Client: The target is an adenylate/guanylate cyclase domain-containing protein from Mycobacterium.

Target sequence: LGGAITDITVLMADLHGFTAFTEATSPQQVVGMLNAYYGAIVPVILEAGGTVLPFAGDAVVAIWNAPVRQPDHAVRAARTGLALHAAVEQAAAGRDDWPRFRVGINTGPALVGNVGAQQVRNFTAIGDTMNLAARLEGLAEPGQVVIGPNTAVALGESARVRMLGWVDVKGKRDPVRVRVLDGLAQ

Starting minibinder: MKTTVKLTDKEAEDVIQYIKDNGGNPFAFLYSVISQIRNNGNTLELFEDELEFFEILREMVKKEYE

Consultant: All structures and outcomes here are computed predictions, not laboratory measurements.

Client: With the starting binder as the reference, what does L30Q do in the first trial?

Consultant: It ranks lower. Leu30, in the binder's second helix, rests against the target's Thr124 and Ile126, and with glutamine the complex cannot be placed reliably. A polar amide probably suits that largely nonpolar patch poorly.

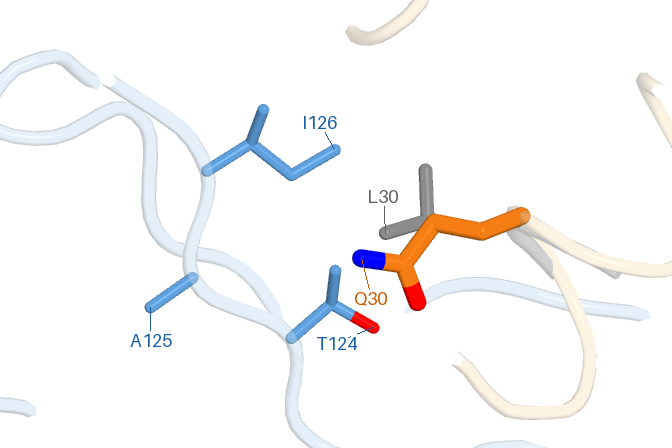
L30Q beside target Thr124, Ala125 and Ile126, with the old side chain gray, the new one orange and target residues blue. Dashes in these pictures mark polar contacts in a single prediction; the text counts only contacts that most of the models share.

Client: What about F29K?

Consultant: Predicted binding is weaker. The binder's Phe29, also in the second helix, covers target Val115. No dependable arrangement emerges with lysine, perhaps because a flexible, charged chain is a poor substitute for a ring against valine.

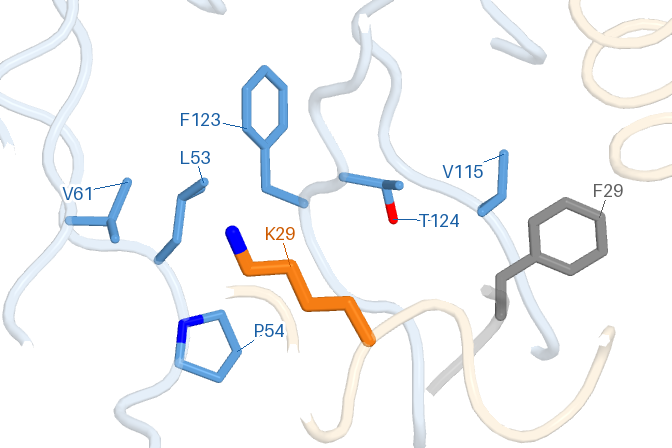
F29K overlaid on the earlier pose, near target Val115, Phe123 and Thr124.

Client: And F27P/L57F?

Consultant: The predicted effect is negative. In the reference, the binder's loop residue Phe27 meets target Pro54 and Phe55, while its third-helix Leu57 meets target Ile126. The variant's placement is uncertain. Proline could constrain the loop or phenylalanine could crowd Ile126, but the two cannot be separated.

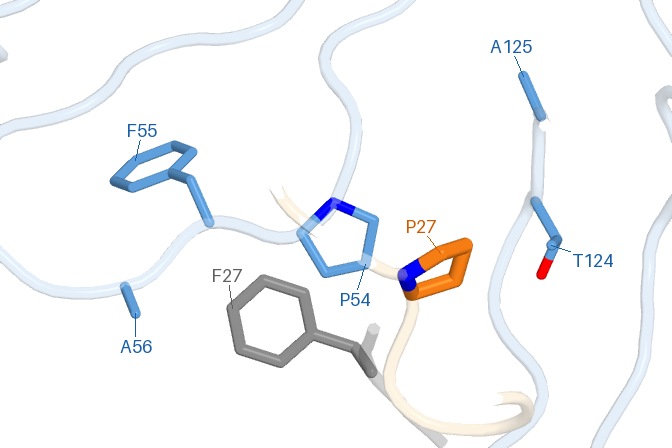
F27P near target Pro54, Phe55 and Ala56.

Client: How does F29H/F53Y fare?

Consultant: Predicted affinity decreases, and the binding geometry is unresolved. The binder's Phe53, in the third helix, lies across a target surface that includes Leu111, Val112, Gly113 and Val115. Tyrosine's hydroxyl may fit badly there, or the smaller, more polar histidine may cover Val115 less well than Phe29 does.

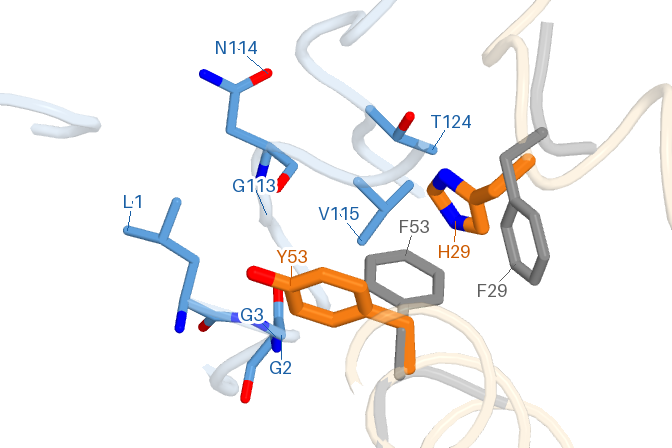
F29H/F53Y overlaid on the earlier pose, near target Gly113, Val115 and Thr124.

Client: What happens with D49L/E50T?

Consultant: The pair ranks lower, with no trustworthy model of the complex. Both positions are in the binder's third helix, where Asp49 grazes the target around Arg121 and Glu50 leans on target Gly116. Removing two negative charges near an arginine could be costly, as could shortening residue 50.

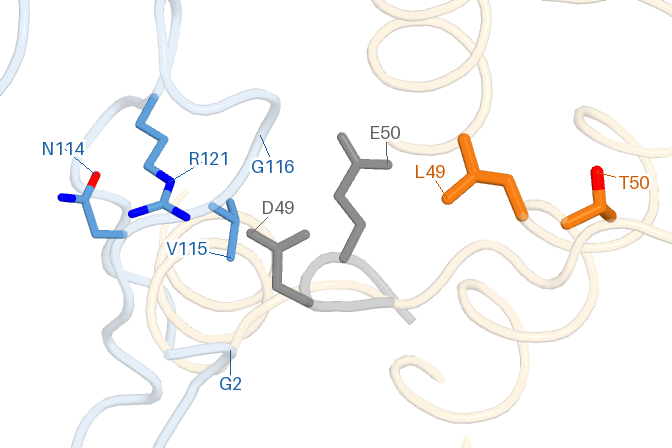
D49L/E50T overlaid on the earlier pose, near target Gly116 and Arg121.

Client: What does A28P do?

Consultant: Predicted binding is stronger, and this becomes the reference. Like the alanine, the binder's Pro28 touches target Asn122. Elsewhere, binder Phe27 trades target Pro54 for Phe123 and Met130, binder Phe47 reaches target Ala117, and binder Asp21 loses a backbone hydrogen bond with target Asn131. Proline often suits the start of a helix and may steady the second helix here.

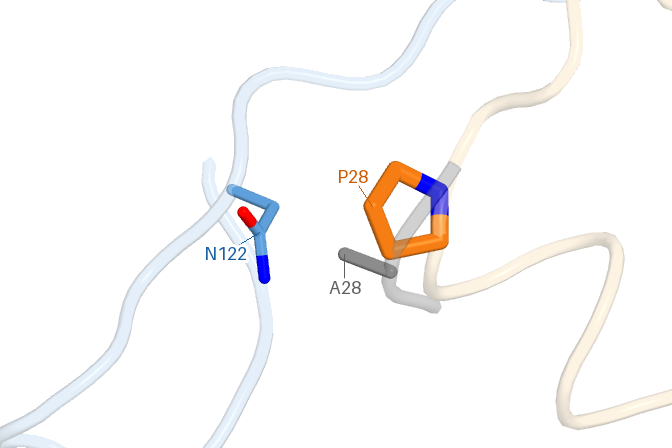
A28P beside target Asn122.

Client: What about P26I/P28A?

Consultant: Predicted affinity decreases sharply. The binder's Pro26, a loop residue against target Ala56, goes together with the new proline beside target Asn122, and the pose becomes unreliable. Reversing A28P probably accounts for some of the loss, while isoleucine's share is unknown.

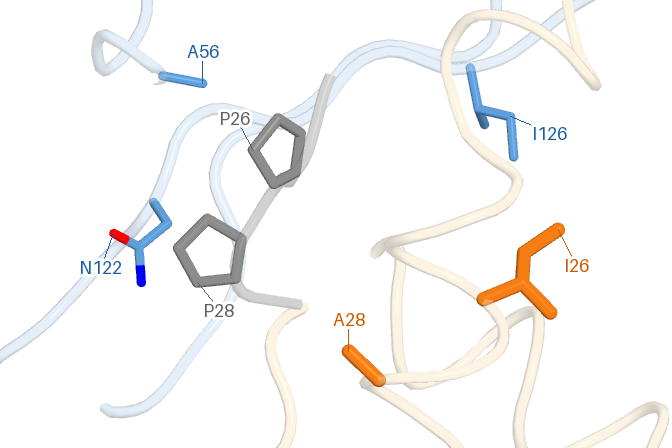
P26I/P28A overlaid on the earlier pose, near target Ala56, Asn122 and Ile126.

Client: And L30S/F53Y?

Consultant: It ranks far lower, and no clear docking is found. Serine removes most of the binder side chain that covers target Thr124 and Ile126, while tyrosine adds a hydroxyl on the neighbouring surface. Both changes bring polarity to a greasy region, which plausibly explains the drop without showing which matters more.

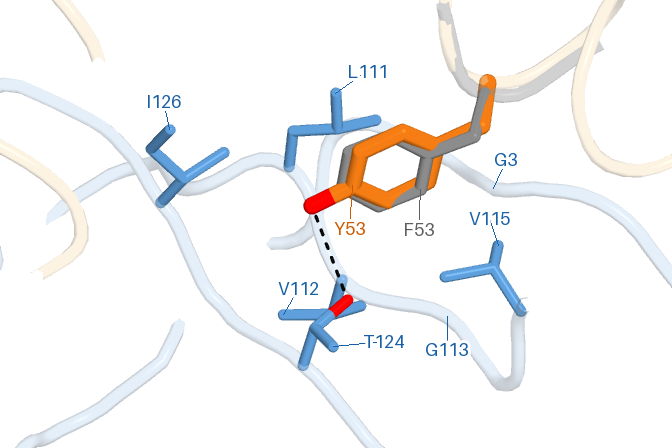
F53Y among target Leu111, Val112, Gly113 and Val115.

Client: How does G24E/F47A compare?

Consultant: The predicted effect is negative. Both changes are in binder loops. Glu24 presses on target Met12 and Ala134, where glycine only skims Met12, but Ala47 gives up the ring's contact with target Gly116 and Ala117. Binder Phe27 also leaves target Met130. The lost packing may be responsible, or a charge beside nonpolar residues.

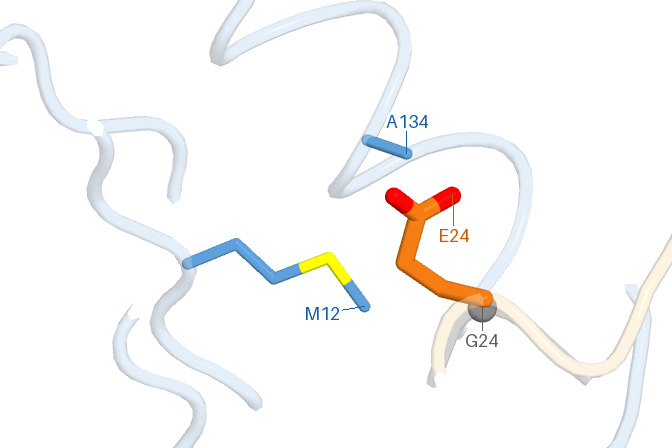
G24E beside target Met12 and Ala134.

Client: What comes of D14Q/F27A?

Consultant: Predicted affinity increases, so both changes enter the reference. Binder position 14, in the first helix, makes no lasting target contact either way. Phe27 touches target Leu53, Phe123, Thr124, Ala125 and Met130, of which Ala27 keeps only Thr124. Meanwhile, binder Pro28 reaches target Pro54, binder Asp21 regains its bond with target Asn131, and binder Phe53 leaves target Gly3. A smaller residue may let the loop settle better, though Gln14 could also contribute.

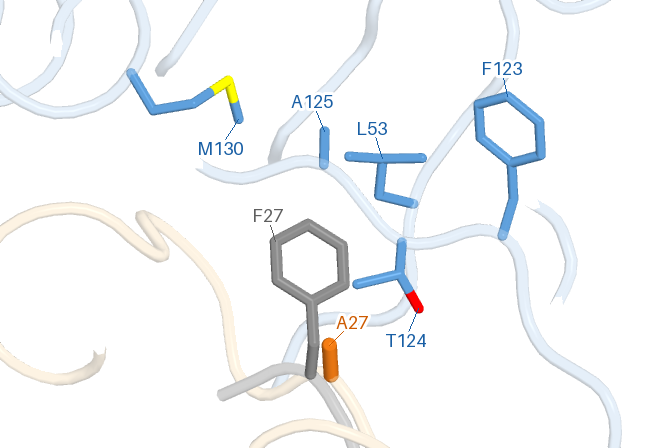
F27A near target Leu53, Phe123, Thr124, Ala125 and Met130.

Client: And D21N?

Consultant: Predicted binding is essentially unchanged, so the reference keeps Asp21. Either residue in the binder's first helix makes the backbone hydrogen bond with target Asn131, suggesting that the charge matters little in this design.

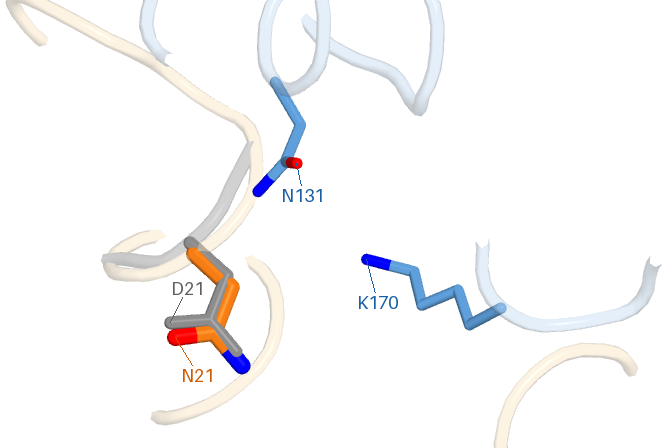
D21N near target Asn131 and Lys170.

Client: What does N22M/P26K do?

Consultant: Predicted binding is much weaker. The binder's Asn22, in the first helix, has a backbone-to-backbone hydrogen bond with target Gly127. Met22 lacks it, although it spreads over target Ile126, Gly127, Asp128 and Asn131. Binder Lys26 loses proline's light touch on target Pro54 and Ala56. The missing bond may matter, but neither change is tested alone.

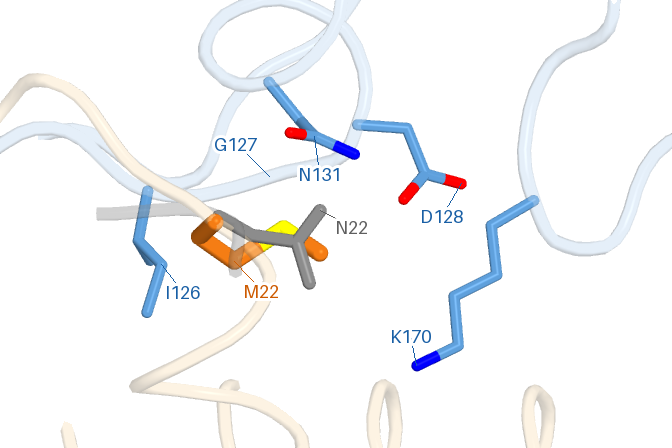
N22M near target Ile126, Gly127, Asp128 and Asn131.

Client: What about L57Q?

Consultant: It ranks much lower. The binder's Leu57 sits against target Ile126, and with glutamine the predicted arrangement is no longer credible. This single change suggests that the site needs a hydrophobic partner, since an amide would shed water there with little in return.

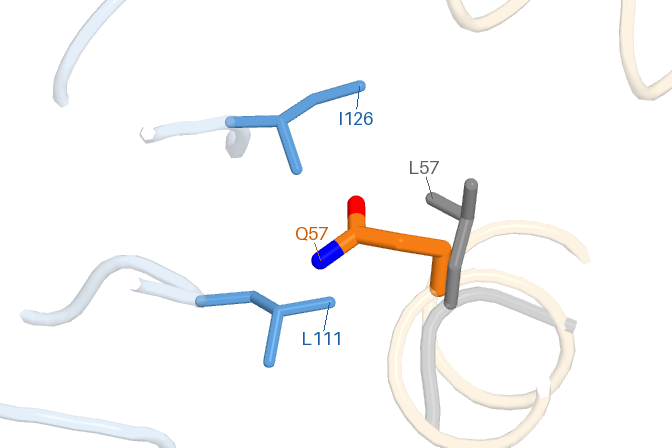
L57Q overlaid on the earlier pose, near target Leu111 and Ile126.

Client: How does N25E/P28A fare?

Consultant: Predicted affinity decreases. In the binder's loop, Glu25 fails to hold asparagine's contact with target Val61. Binder Ala28 only brushes target Asn122, whereas proline meets both Asn122 and Pro54. That fits a preference for proline at 28, though glutamate may add to the loss.

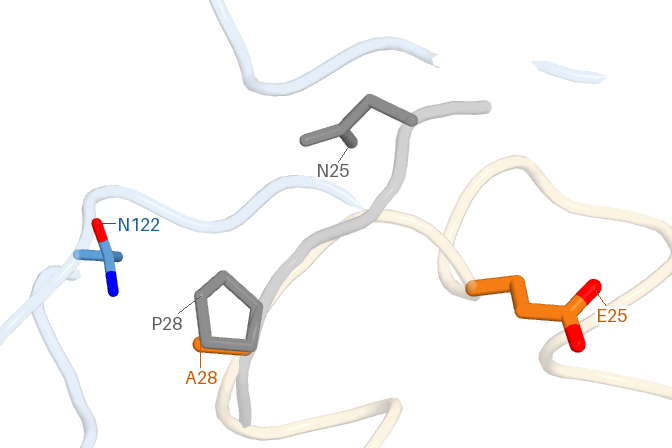
N25E/P28A near target Asn122, with the old binder overlaid on the new pose.

Client: And P26K/V33L/E64Y?

Consultant: The predicted effect is positive, and all three are carried forward. The binder's Lys26 and second-helix Leu33 make no persistent target contact. Its Glu64, in the third helix, forms a salt bridge with target Lys170 but also lies near the like-charged Asp128. Tyr64 rests against Lys170 instead. Relieving that repulsion may help, though no change is isolated. Lys26 is evidently tolerated in this combination.

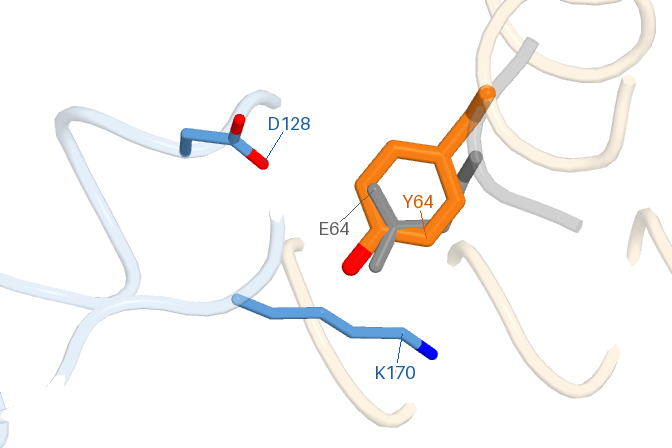
E64Y near target Asp128 and Lys170.

Client: What happens with N25G?

Consultant: It ranks higher and becomes the reference. The binder's Asn25 contacts target Leu53 and Val61, while glycine just skims Pro54 and Val61. However, backbone hydrogen bonds appear from binder Gly24 to target Ala125 and from binder Lys26 to target Pro54, and binder Tyr64 reaches target Asp128. Glycine's flexibility probably lets the loop present its backbone to the target.

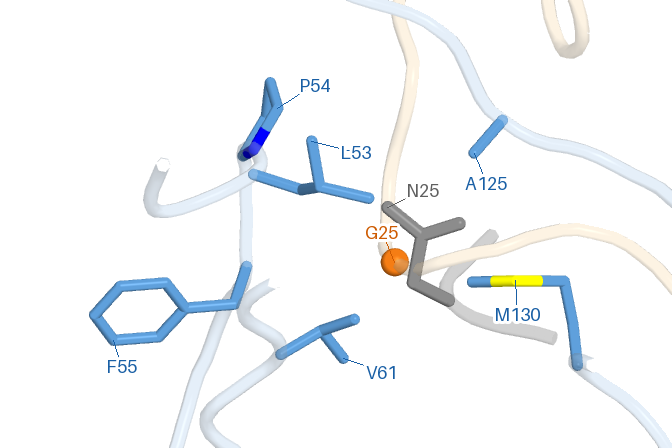
N25G near target Leu53, Pro54, Val61 and Ala125.

Client: What about N22M/F29Y?

Consultant: Predicted binding is stronger, and both are kept. This time the binder's Met22 retains the backbone bond with target Gly127 while also contacting Ile126, Asp128 and Asn131. Binder Tyr29 still covers target Val115 and extends to Gly116 and Asn122. Binder Asp21 swaps its bond with target Asn131 for a salt bridge with Lys170, binder Lys26 shifts its backbone bond to target Ala56, and binder Gly24 loses its bond with target Ala125. Credit cannot be divided, but methionine's effect seems to depend on its surroundings.

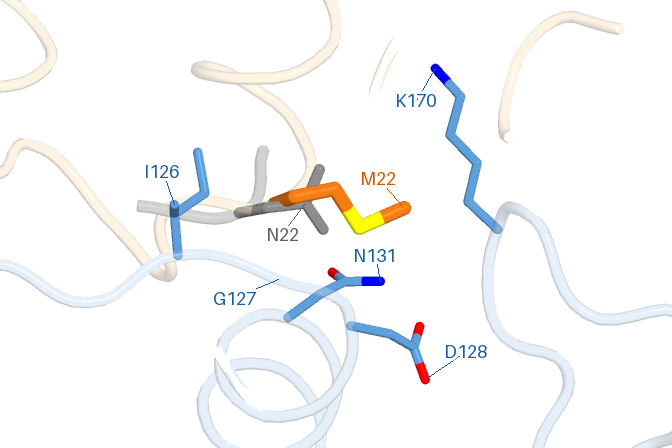
N22M beside target Ile126, Gly127, Asp128, Asn131 and Lys170.

Client: Which design is best overall?

Consultant: That one. It ranks far higher than the start, has a confidently predicted interface, and carries D14Q/N22M/N25G/P26K/F27A/A28P/F29Y/V33L/E64Y.

Final binder: MKTTVKLTDKEAEQVIQYIKDMGGGKAPYLYSLISQIRNNGNTLELFEDELEFFEILREMVKKYYE

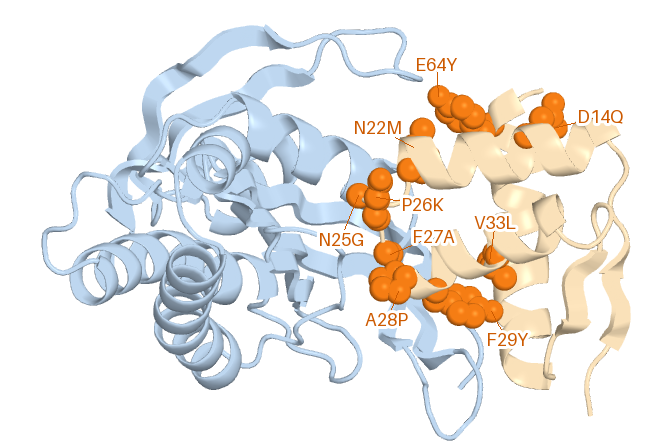
The final complex, with the target pale blue, the binder pale orange and side chains that differ from the start as orange spheres.

Client: What does this target want from a binder?

Consultant: The predictions favor a hydrophobic core over the target's strands. Binder Leu30 and Leu57 meet target Ile126, as do the untested Tyr18 and Ile19. Binder Phe53 spans target Leu111, Val112, Gly113, Val115 and Thr124, with the untested Ile56 and Met60 against target Ile5 and Leu111. Binder position 29 does best with phenylalanine or tyrosine on target Val115.

Around that core, they favor glycine at binder position 25 and proline at 28, each supported by a single change, and a backbone bond from position 22 to target Gly127. Support for Met22, Ala27 and Tyr64 comes only from combined changes, as does the case for keeping Phe47 by target Ala117 and Asp49, which ends up in a salt bridge with target Arg121.

They disfavor polar replacements at binder positions 30 and 57, lysine at 29 and, less certainly, tyrosine at 53. Extra side-chain contact is no guarantee either, since the binder's loop around 25 and 27 ranks higher with small residues that touch less of the target.